Sequence changes in a nanobody designed against dephospho-CoA kinase

The starting design was a 124-residue nanobody set against a largely helical surface of dephospho-CoA kinase from Candidatus Naiadarchaeales. All structures and binding changes described here were computed, not measured in the laboratory.

Target sequence: MKIIAFVGMPGSGKTLATDFLKEKGISVFRLGDLTDDELKKRKLPRNEENERKIREELRGKFGMQVYADYAVKKLKLLDSKPYVAALDGVRSFEEYSLLKKEFGDDFCAVGLMSGAKIRHSRLHVRPERSLTKEQCVSRDESELKNLNHGSTISMADYHLINEGSDKEHFKREVLALIEKITHHKV

Starting design: QVQLVESGGGLVQAGDSLRLACAASGITFSNSAMGWFRQAPGKEREYIARIGLRGSSTYYADSVKGRYTISRDNAKNTAYLQMNSLKPEDTANYYCAAIDLFDTEGPLTEWAYWGQGTQVTVSS

Predicted starting complex, target first:
């Protein structure tokens, strides 16, 4: 089973690329489900403040790779393994490193590359959870300094540039790459 | 029932080393993060070290960084705290703690399980 993770800075198109795979019936496992499960257990509303507090607490107790530990266990419990699955939410270098150690060549990271001004513009104008310029810079700094996400992106097995506005072109590029990685028609 | 049993405490001289052990039973040890805490008389309990499920992810408080090493042996269900270059200020009751990442019944708000503690006394 090939395991695909899209990695990239906020606003690079990770969610969009993941949605293309969902549309094709590819199973997606969200690392963030650990946080959602914890919110339910604590009977807390889903918002940025509560999510951040839970992430920080879990990382403080279990380490920076905790969300990858969760994903590894969920993947290993599959009764019937598809030819491909995707992971949504691989961010820290600790998470990348654990997944690469656990799955070797079956784990493929795909780096999505967009210029910072383009990413910030996308985050500002999006209909939900839009960010100011200052919030975008703060989010980028946190990804680089706290999660070492730059190392994850640099170590990715493949890279795709996503700077255009044509979603169908980007979809074709993503799916063609998945077909190359898996040797299967999508 | 979960039990965490600390051992290896005692009276030592400044500059000496000690190795604490925490033997765990009644938990899935390989799913658990293990932590060490200490409490000196009249002070609040201090979080000093933690080791993740696989042993590669560690944390140390600044007060012990470079002198203490946390480790684990999942085959023996035991966590260890190697304490080097001990100082009188390290005198405390030392506790191990555990939390299971995959506990489906409860929230992961606090360290779920605690040992009874082992006393470390460092004389000058």
């Amino acid at each position: 089973m090939k395991i695909i993770a899209f990695v990239g800075m906020p606003g690079s198109g990770k969610t969009l690329a993941t949605d293309f795979l969902k549309e094709k019936g590819i199973s997606v496992f969200r690392l963030g489900d650990l946080t959602d499960d914890e919110l339910k257990k604590r009977k807390l509303p889903r918002n940025e403040e509560n999510e951040r507090k839970i992430r920080e607490e879990l990382r403080g107790k279990f380490g920076m790779q905790v969300y990858a530990d969760y994903a590894v266990k969920k993947l290993k419990l599959l009764d019937s393994k598809p030819y491909v699955a995707a992971l949504d939410g691989v961010r820290s270098f600790e998470e990348y490193s654990l997944l690469k150690k656990e799955f070797g060549d079956d784990f493929c990271a795909v780096g999505l590359m967009s210029g910072a001004k383009i990413r910030h513009s996308r985050l500002h104008v999006r209909p939900e959870r839009s960010l100011t310029k200052e919030q975008c810079v703060s989010r980028d700094e946190s990804e680089l300094k706290n999660l070492n996400h730059g190392s994850t992106i640099s170590m990715a097995d493949y890279h795709l540039i996503n700077e255009g506005s044509d979603k169908e072109h980007f979809k074709r590029e993503v799916l063609a790459l998945i077909e190359k990685i898996t040797h299967h028609k999508v | 029932q979960v039990q965490l049993v600390e051992s290896g405490g005692g009276l030592v001289q400044a500059g000496d080393s000690l190795r604490l052990a925490c033997a765990a039973s009644g938990i899935t040890f390989s799913n658990s993060a293990m932590g060490w805490f200490r409490q000196a008389p009249g002070k609040e309990r201090e979080y000093i070290a933690r080791i993740g499920l696989r042993g590669s992810s560690t944390y140390y408080a600044d007060s012990v960084k470079g002198r203490y090493t946390i480790s684990r042996d999942n085959a023996k269900n035991t966590a260890y705290l190697q304490m080097n270059s001990l100082k009188p200020e390290d005198t405390a009751n030392y506790y191990c703690a555990a939390i299971d990442l995959f506990d489906t019944e409860g929230p992961l708000t606090e360290w779920a399980y605690w040992g009874q503690g082992t006393q470390v006394t460092v004389s000058s």

Numbering is sequential along each chain and follows no antibody scheme. The binder's three loops converged on target K61 and F62, which were contacted by A33 in CDR1, R50 and L53 in CDR2, and several CDR3 residues. Binder R54 formed salt bridges with target D69 and E102, while CDR3 also reached target E38, K41, R42, Y70 and K73.

Trial 1 combined I99L and F102W. Binder I99 had rested against target K61 and F62, and F102 against target Y70 and K73. The predicted interaction suffered greatly, and the variant could not be placed reliably. Altered branching or the larger ring may have spoiled the fit.

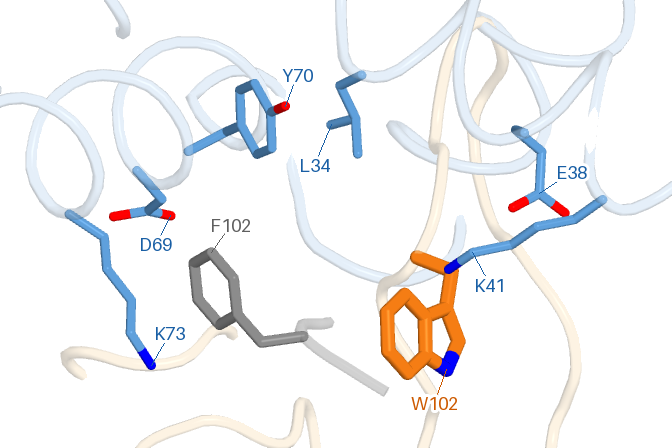
F102W overlaid on the earlier pose near target Y70 and K73, with the old side chain gray, the new one orange and target residues blue. Throughout, dashed lines are the polar contacts of just the one model drawn; the text counts only contacts that most of the models share.

Trial 2 paired R54Q, at the arginine bridging to target D69 and E102, with L101Y, at a leucine touching target L34, F62 and V66. The pair strongly disfavored predicted binding and left no dependable pose. Lost charge or added bulk could have contributed.

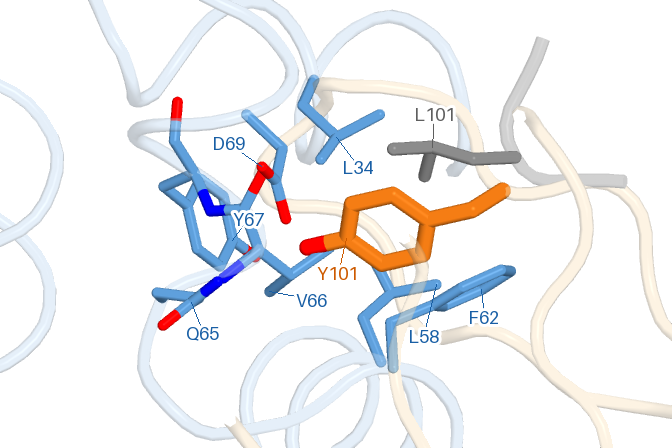
L101Y overlaid on the earlier pose near target L34, F62 and V66.

Trial 3 introduced R54L and D103M. Besides its salt bridges, R54 had touched target L98, whereas D103 had no consistent partner. Computed binding fell far behind that of the best design so far. The binder's position became uncertain, so contacts offered no explanation.

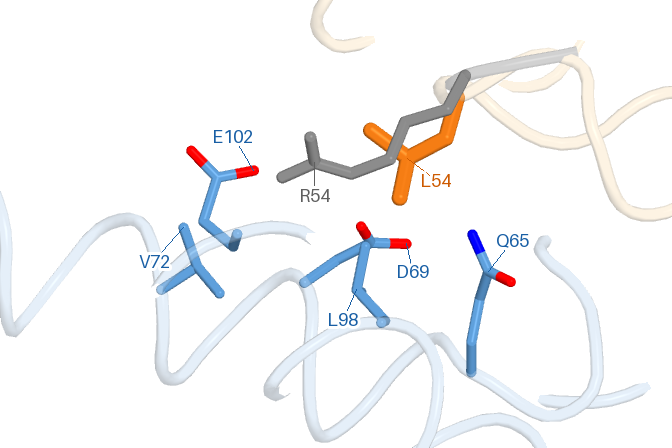
R54L overlaid on the earlier pose near target D69, L98 and E102.

Trial 4 combined R50F and T109D. R50 had hydrogen-bonded to the target G60 backbone and lain against K61, while T109 had touched target R42 and made a backbone hydrogen bond to K61. The changes greatly weakened predicted binding, and no reliable arrangement emerged. Phenylalanine cannot supply arginine's side-chain hydrogen bond, which was one possible cause.

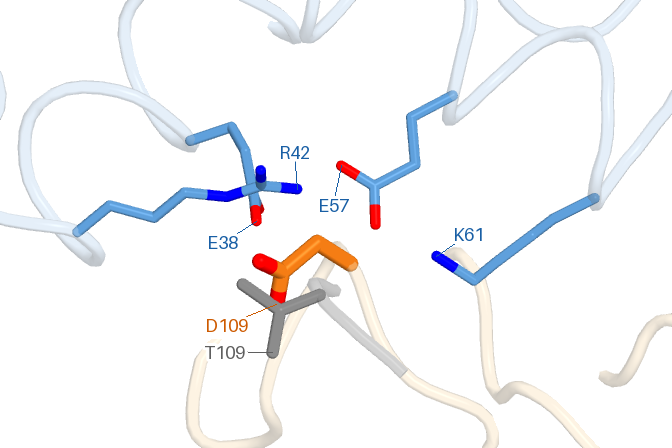
T109D overlaid on the earlier pose near target E38, R42, E57 and K61.

Trial 5 made F102Y, at the ring against target Y70 and K73, and T109M, at the threonine beside target R42 and K61. The predicted result was a large loss of binding. Without a trustworthy pose, the roles of the added hydroxyl and the longer side chain remained unclear.

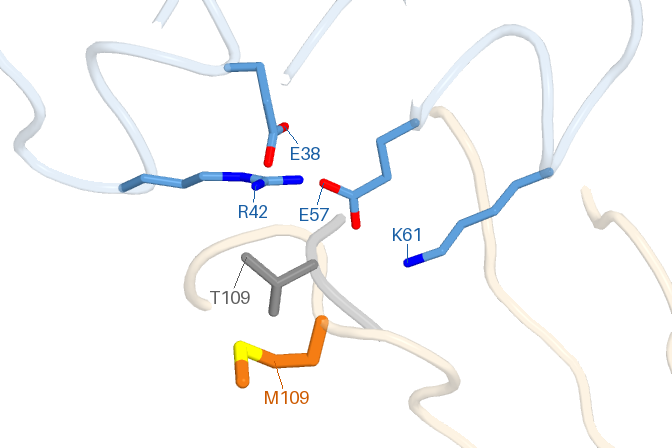
T109M with target E38, R42, E57 and K61.

Trial 6 tested R54Y alone, replacing the arginine that contacted target D69, L98 and E102. The modelled interaction suffered severely, and the binder had no well-defined placement. In this sequence, tyrosine apparently could not make up for the arginine's contacts.

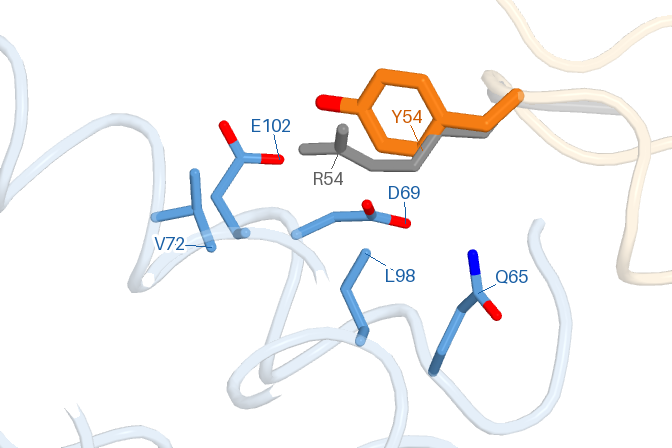
R54Y overlaid on the earlier pose near target Q65, D69 and E102.

Trial 7 paired N31D with T109D. N31 had only grazed target K73, and T109 had contacted target R42 and K61. Together they favored predicted binding, and both were carried forward. D31 formed a salt bridge with target K73, and D109 kept the threonine's contacts, although binder P107 loosened from target K41 and binder L108 lost its backbone bond to K61. Acidic groups near basic target residues plausibly helped, but neither change was tested alone.

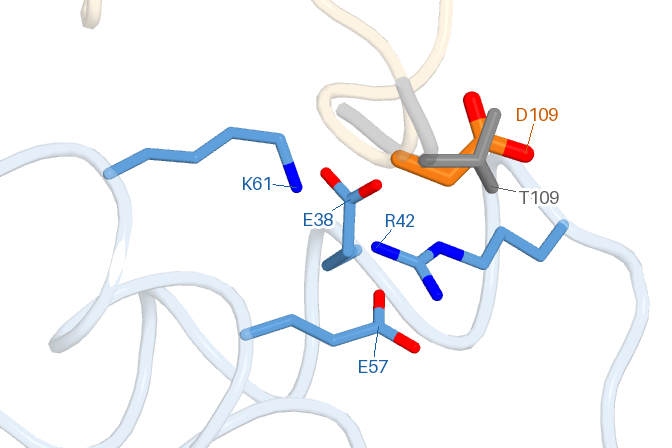
T109D with target E38, R42, E57 and K61.

Trial 8 added G106D and P107Y. Both original residues had brushed target K41, and the proline also E38 and R42. Predicted binding trailed that of the best design so far by a wide margin. D106 gained a backbone hydrogen bond to target K41 and Y107 lay against K41 and R42, but binder D109 came close to the like-charged target E57. That repulsion, or the loss of loop-shaping glycine and proline, may have outweighed the new contacts.

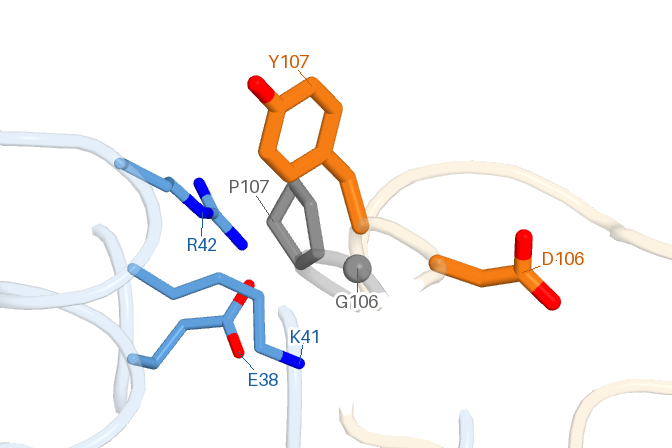
G106D and P107Y with target E38, K41 and R42.

Trial 9 tested T104S, at a threonine in marginal contact with target K41. It sharply weakened computed binding and left the pose unresolved. So light a contact did not explain the loss, though threonine's branched side chain may have supported the loop's shape.

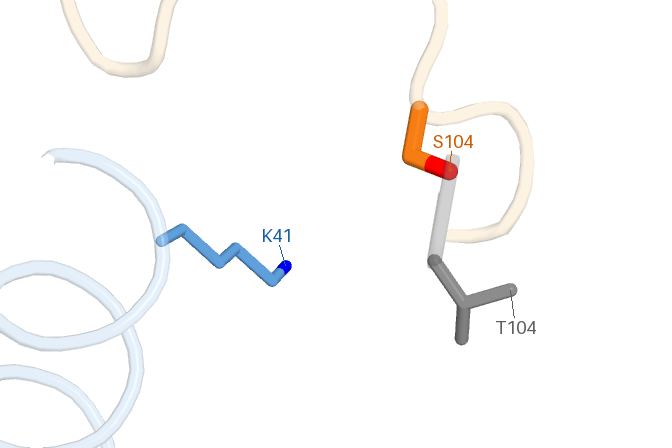
T104S overlaid on the earlier pose near target K41.

Trial 10 made L101F, where leucine had nestled against target L34, F62, V66 and D69. The predicted result was a loss of binding. The ring exchanged target L34 for Y70, and despite some gains elsewhere, binder R54 lost its salt bridge to target E102, while binder D103 and D109 lost backbone bonds. The larger side chain probably shifted the binder's seating.

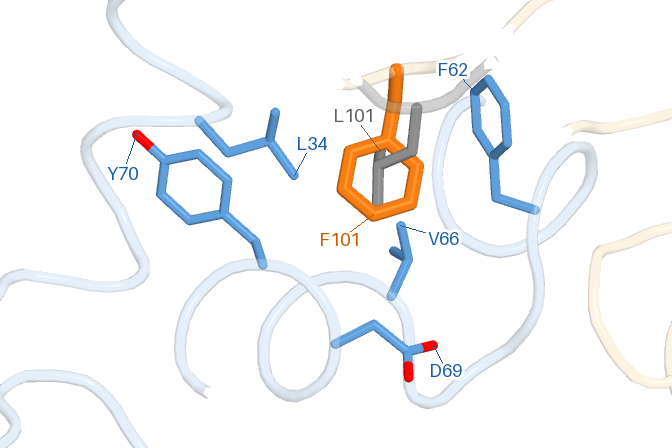
L101F with target L34, F62, V66, D69 and Y70.

Trial 11 introduced G52L at a glycine just within reach of target F62. The predicted interaction suffered heavily, with no credible pose. There may have been too little room for a leucine side chain.

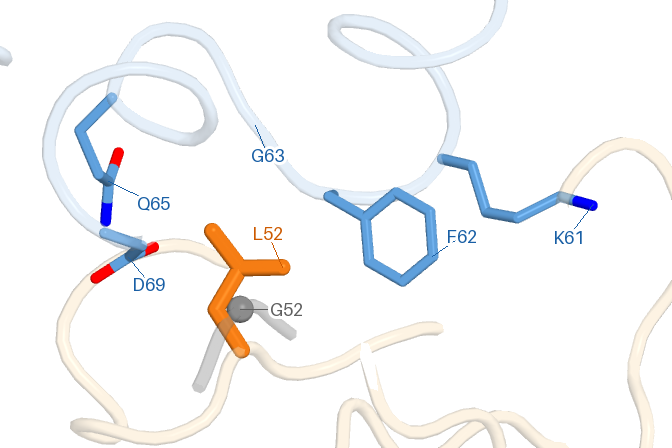
G52L with target K61, F62 and G63.

Trial 12 combined S57N and F102Y. S57 had skimmed target F62, G63 and M64, and F102 had rested on target Y70 and K73. The pair disfavored predicted binding. N57 hydrogen-bonded to the target backbone at R59 and M64, and Y102 did so at D69 and Y70, but the salt bridge to target E102 and some contacts with K61 disappeared. The new bonds may not have repaid those losses and the cost of burying polar groups.

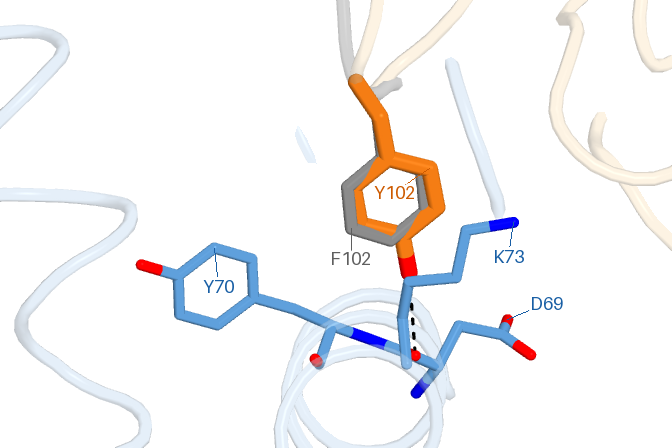
F102Y with target D69, Y70 and K73.

Trial 13 paired T58I with D103K. T58 had lacked a stable target contact, while D103 now made a backbone hydrogen bond to target K41. Modelled binding trailed that of the best design so far. Neither new residue engaged the target consistently, and binder L108 lost its packing against target F62. Reversing the charge near target K41 may have disturbed CDR3, although T58I could also have contributed.

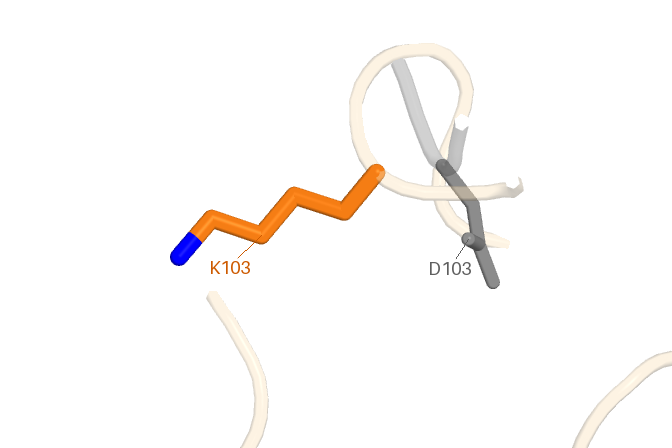
D103K, with no target residue near enough to be drawn.

Trial 14 made I99F and P107K. I99 had lain against target K61 and F62, and P107 had lightly touched target E38, K41 and R42. The changes weakened predicted binding. F99 kept the same partners and K107 only grazed target K61, while binder D109 lost its contacts with target R42 and K61 as its neighbors gained backbone bonds to K61. This suggested a less favorable arrangement of CDR3.

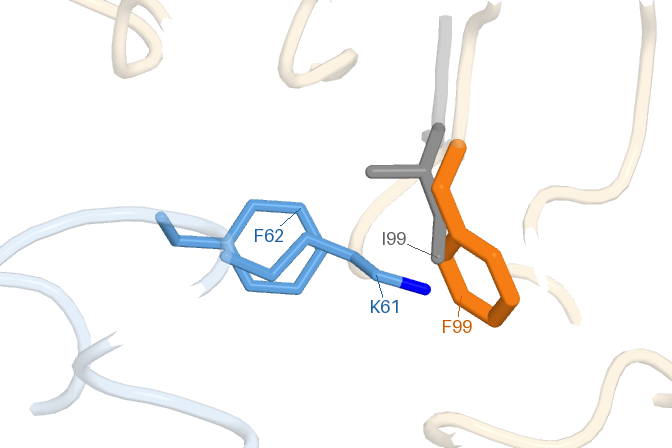
I99F with target K61 and F62.

Trial 15 combined R50D, at the arginine contacting target G60 and K61, with S56N, at a serine glancing off target Q65. The computed result was a large loss of binding, with no reliable placement. The short, acidic aspartate probably could not reproduce the bond to the target backbone, though its effect was not isolated.

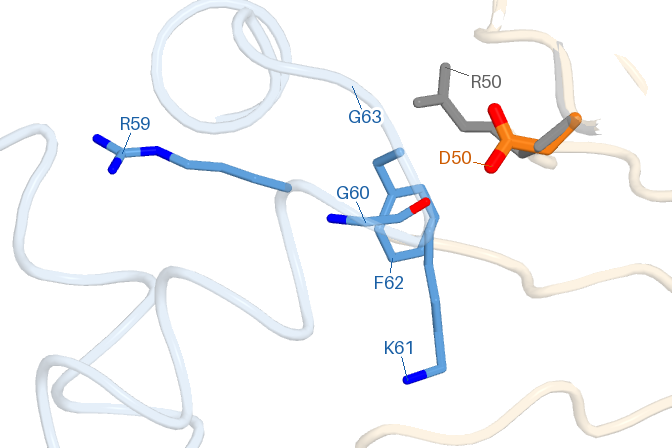
R50D overlaid on the earlier pose near target G60 and K61.

Trial 16 tested D109E, where aspartate had touched target R42 and made a backbone hydrogen bond to K61. The predicted interaction was essentially unaffected, and D109 was retained. Glutamate made the same contacts, suggesting that either acid fitted here.

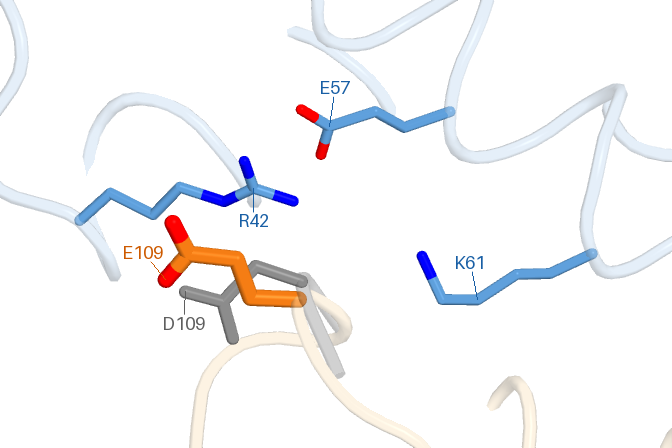
D109E with target R42, E57 and K61.

Trial 17 applied R54Y to the design carrying D31 and D109, in which R54 still bridged to target D69 and E102 and touched L98. The change favored predicted binding and was kept. Y54 lay against target Q65 and D69 and hydrogen-bonded to D69. Binder L53 and S57 gained bonds to the target backbone at F62 and G60, respectively, and binder A33 met K61, while some CDR3 contacts with K41 and K61 lapsed. Since the same change had fared very poorly in trial 6, N31D and T109D together may have anchored the binder enough for CDR2 to settle without the arginine's salt bridges.

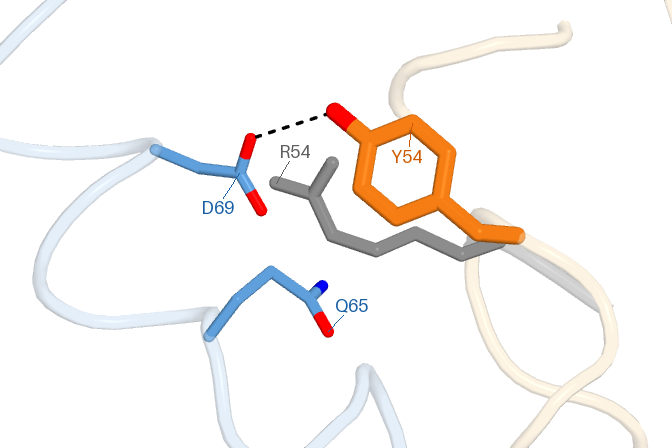
R54Y with target Q65 and D69, the previous binder overlaid on the new pose.

The best design overall carried N31D, R54Y and T109D. Its predicted binding was far better than that of the starting design, and its interface was modelled with moderate confidence.

Final design: QVQLVESGGGLVQAGDSLRLACAASGITFSDSAMGWFRQAPGKEREYIARIGLYGSSTYYADSVKGRYTISRDNAKNTAYLQMNSLKPEDTANYYCAAIDLFDTEGPLDEWAYWGQGTQVTVSS

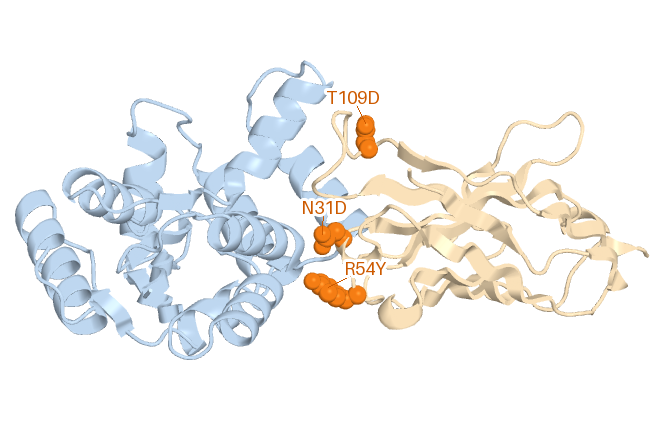
The whole final complex, with the target pale blue, the binder pale orange and side chains differing from the start as orange spheres.

The predictions favored a binder that surrounded target F62 with compact nonpolar side chains, namely A33, L53, I99, L101 and L108. Beside this core, binder R50 bonded to the target G60 backbone and joined W111 against target K61, while binder F102 lay against target D69, Y70 and K73. At the edges, they favored acidic residues at binder positions 31 and 109, which ended in salt bridges with target K73 and R42, although D109 also sat near the acidic target E38 and E57. Tyrosine was preferred to arginine at position 54 only once those acids were present.

The predictions disfavored an aromatic ring at binder position 101, leucine in place of G52 and serine in place of T104. Every variant that replaced binder R50, I99, F102, D103 or P107 also fared worse, but these changes came in pairs, so the case for keeping each residue was less direct. Extra hydrogen bonds did not ensure better predicted binding, and the value of a change could depend on the rest of the binder.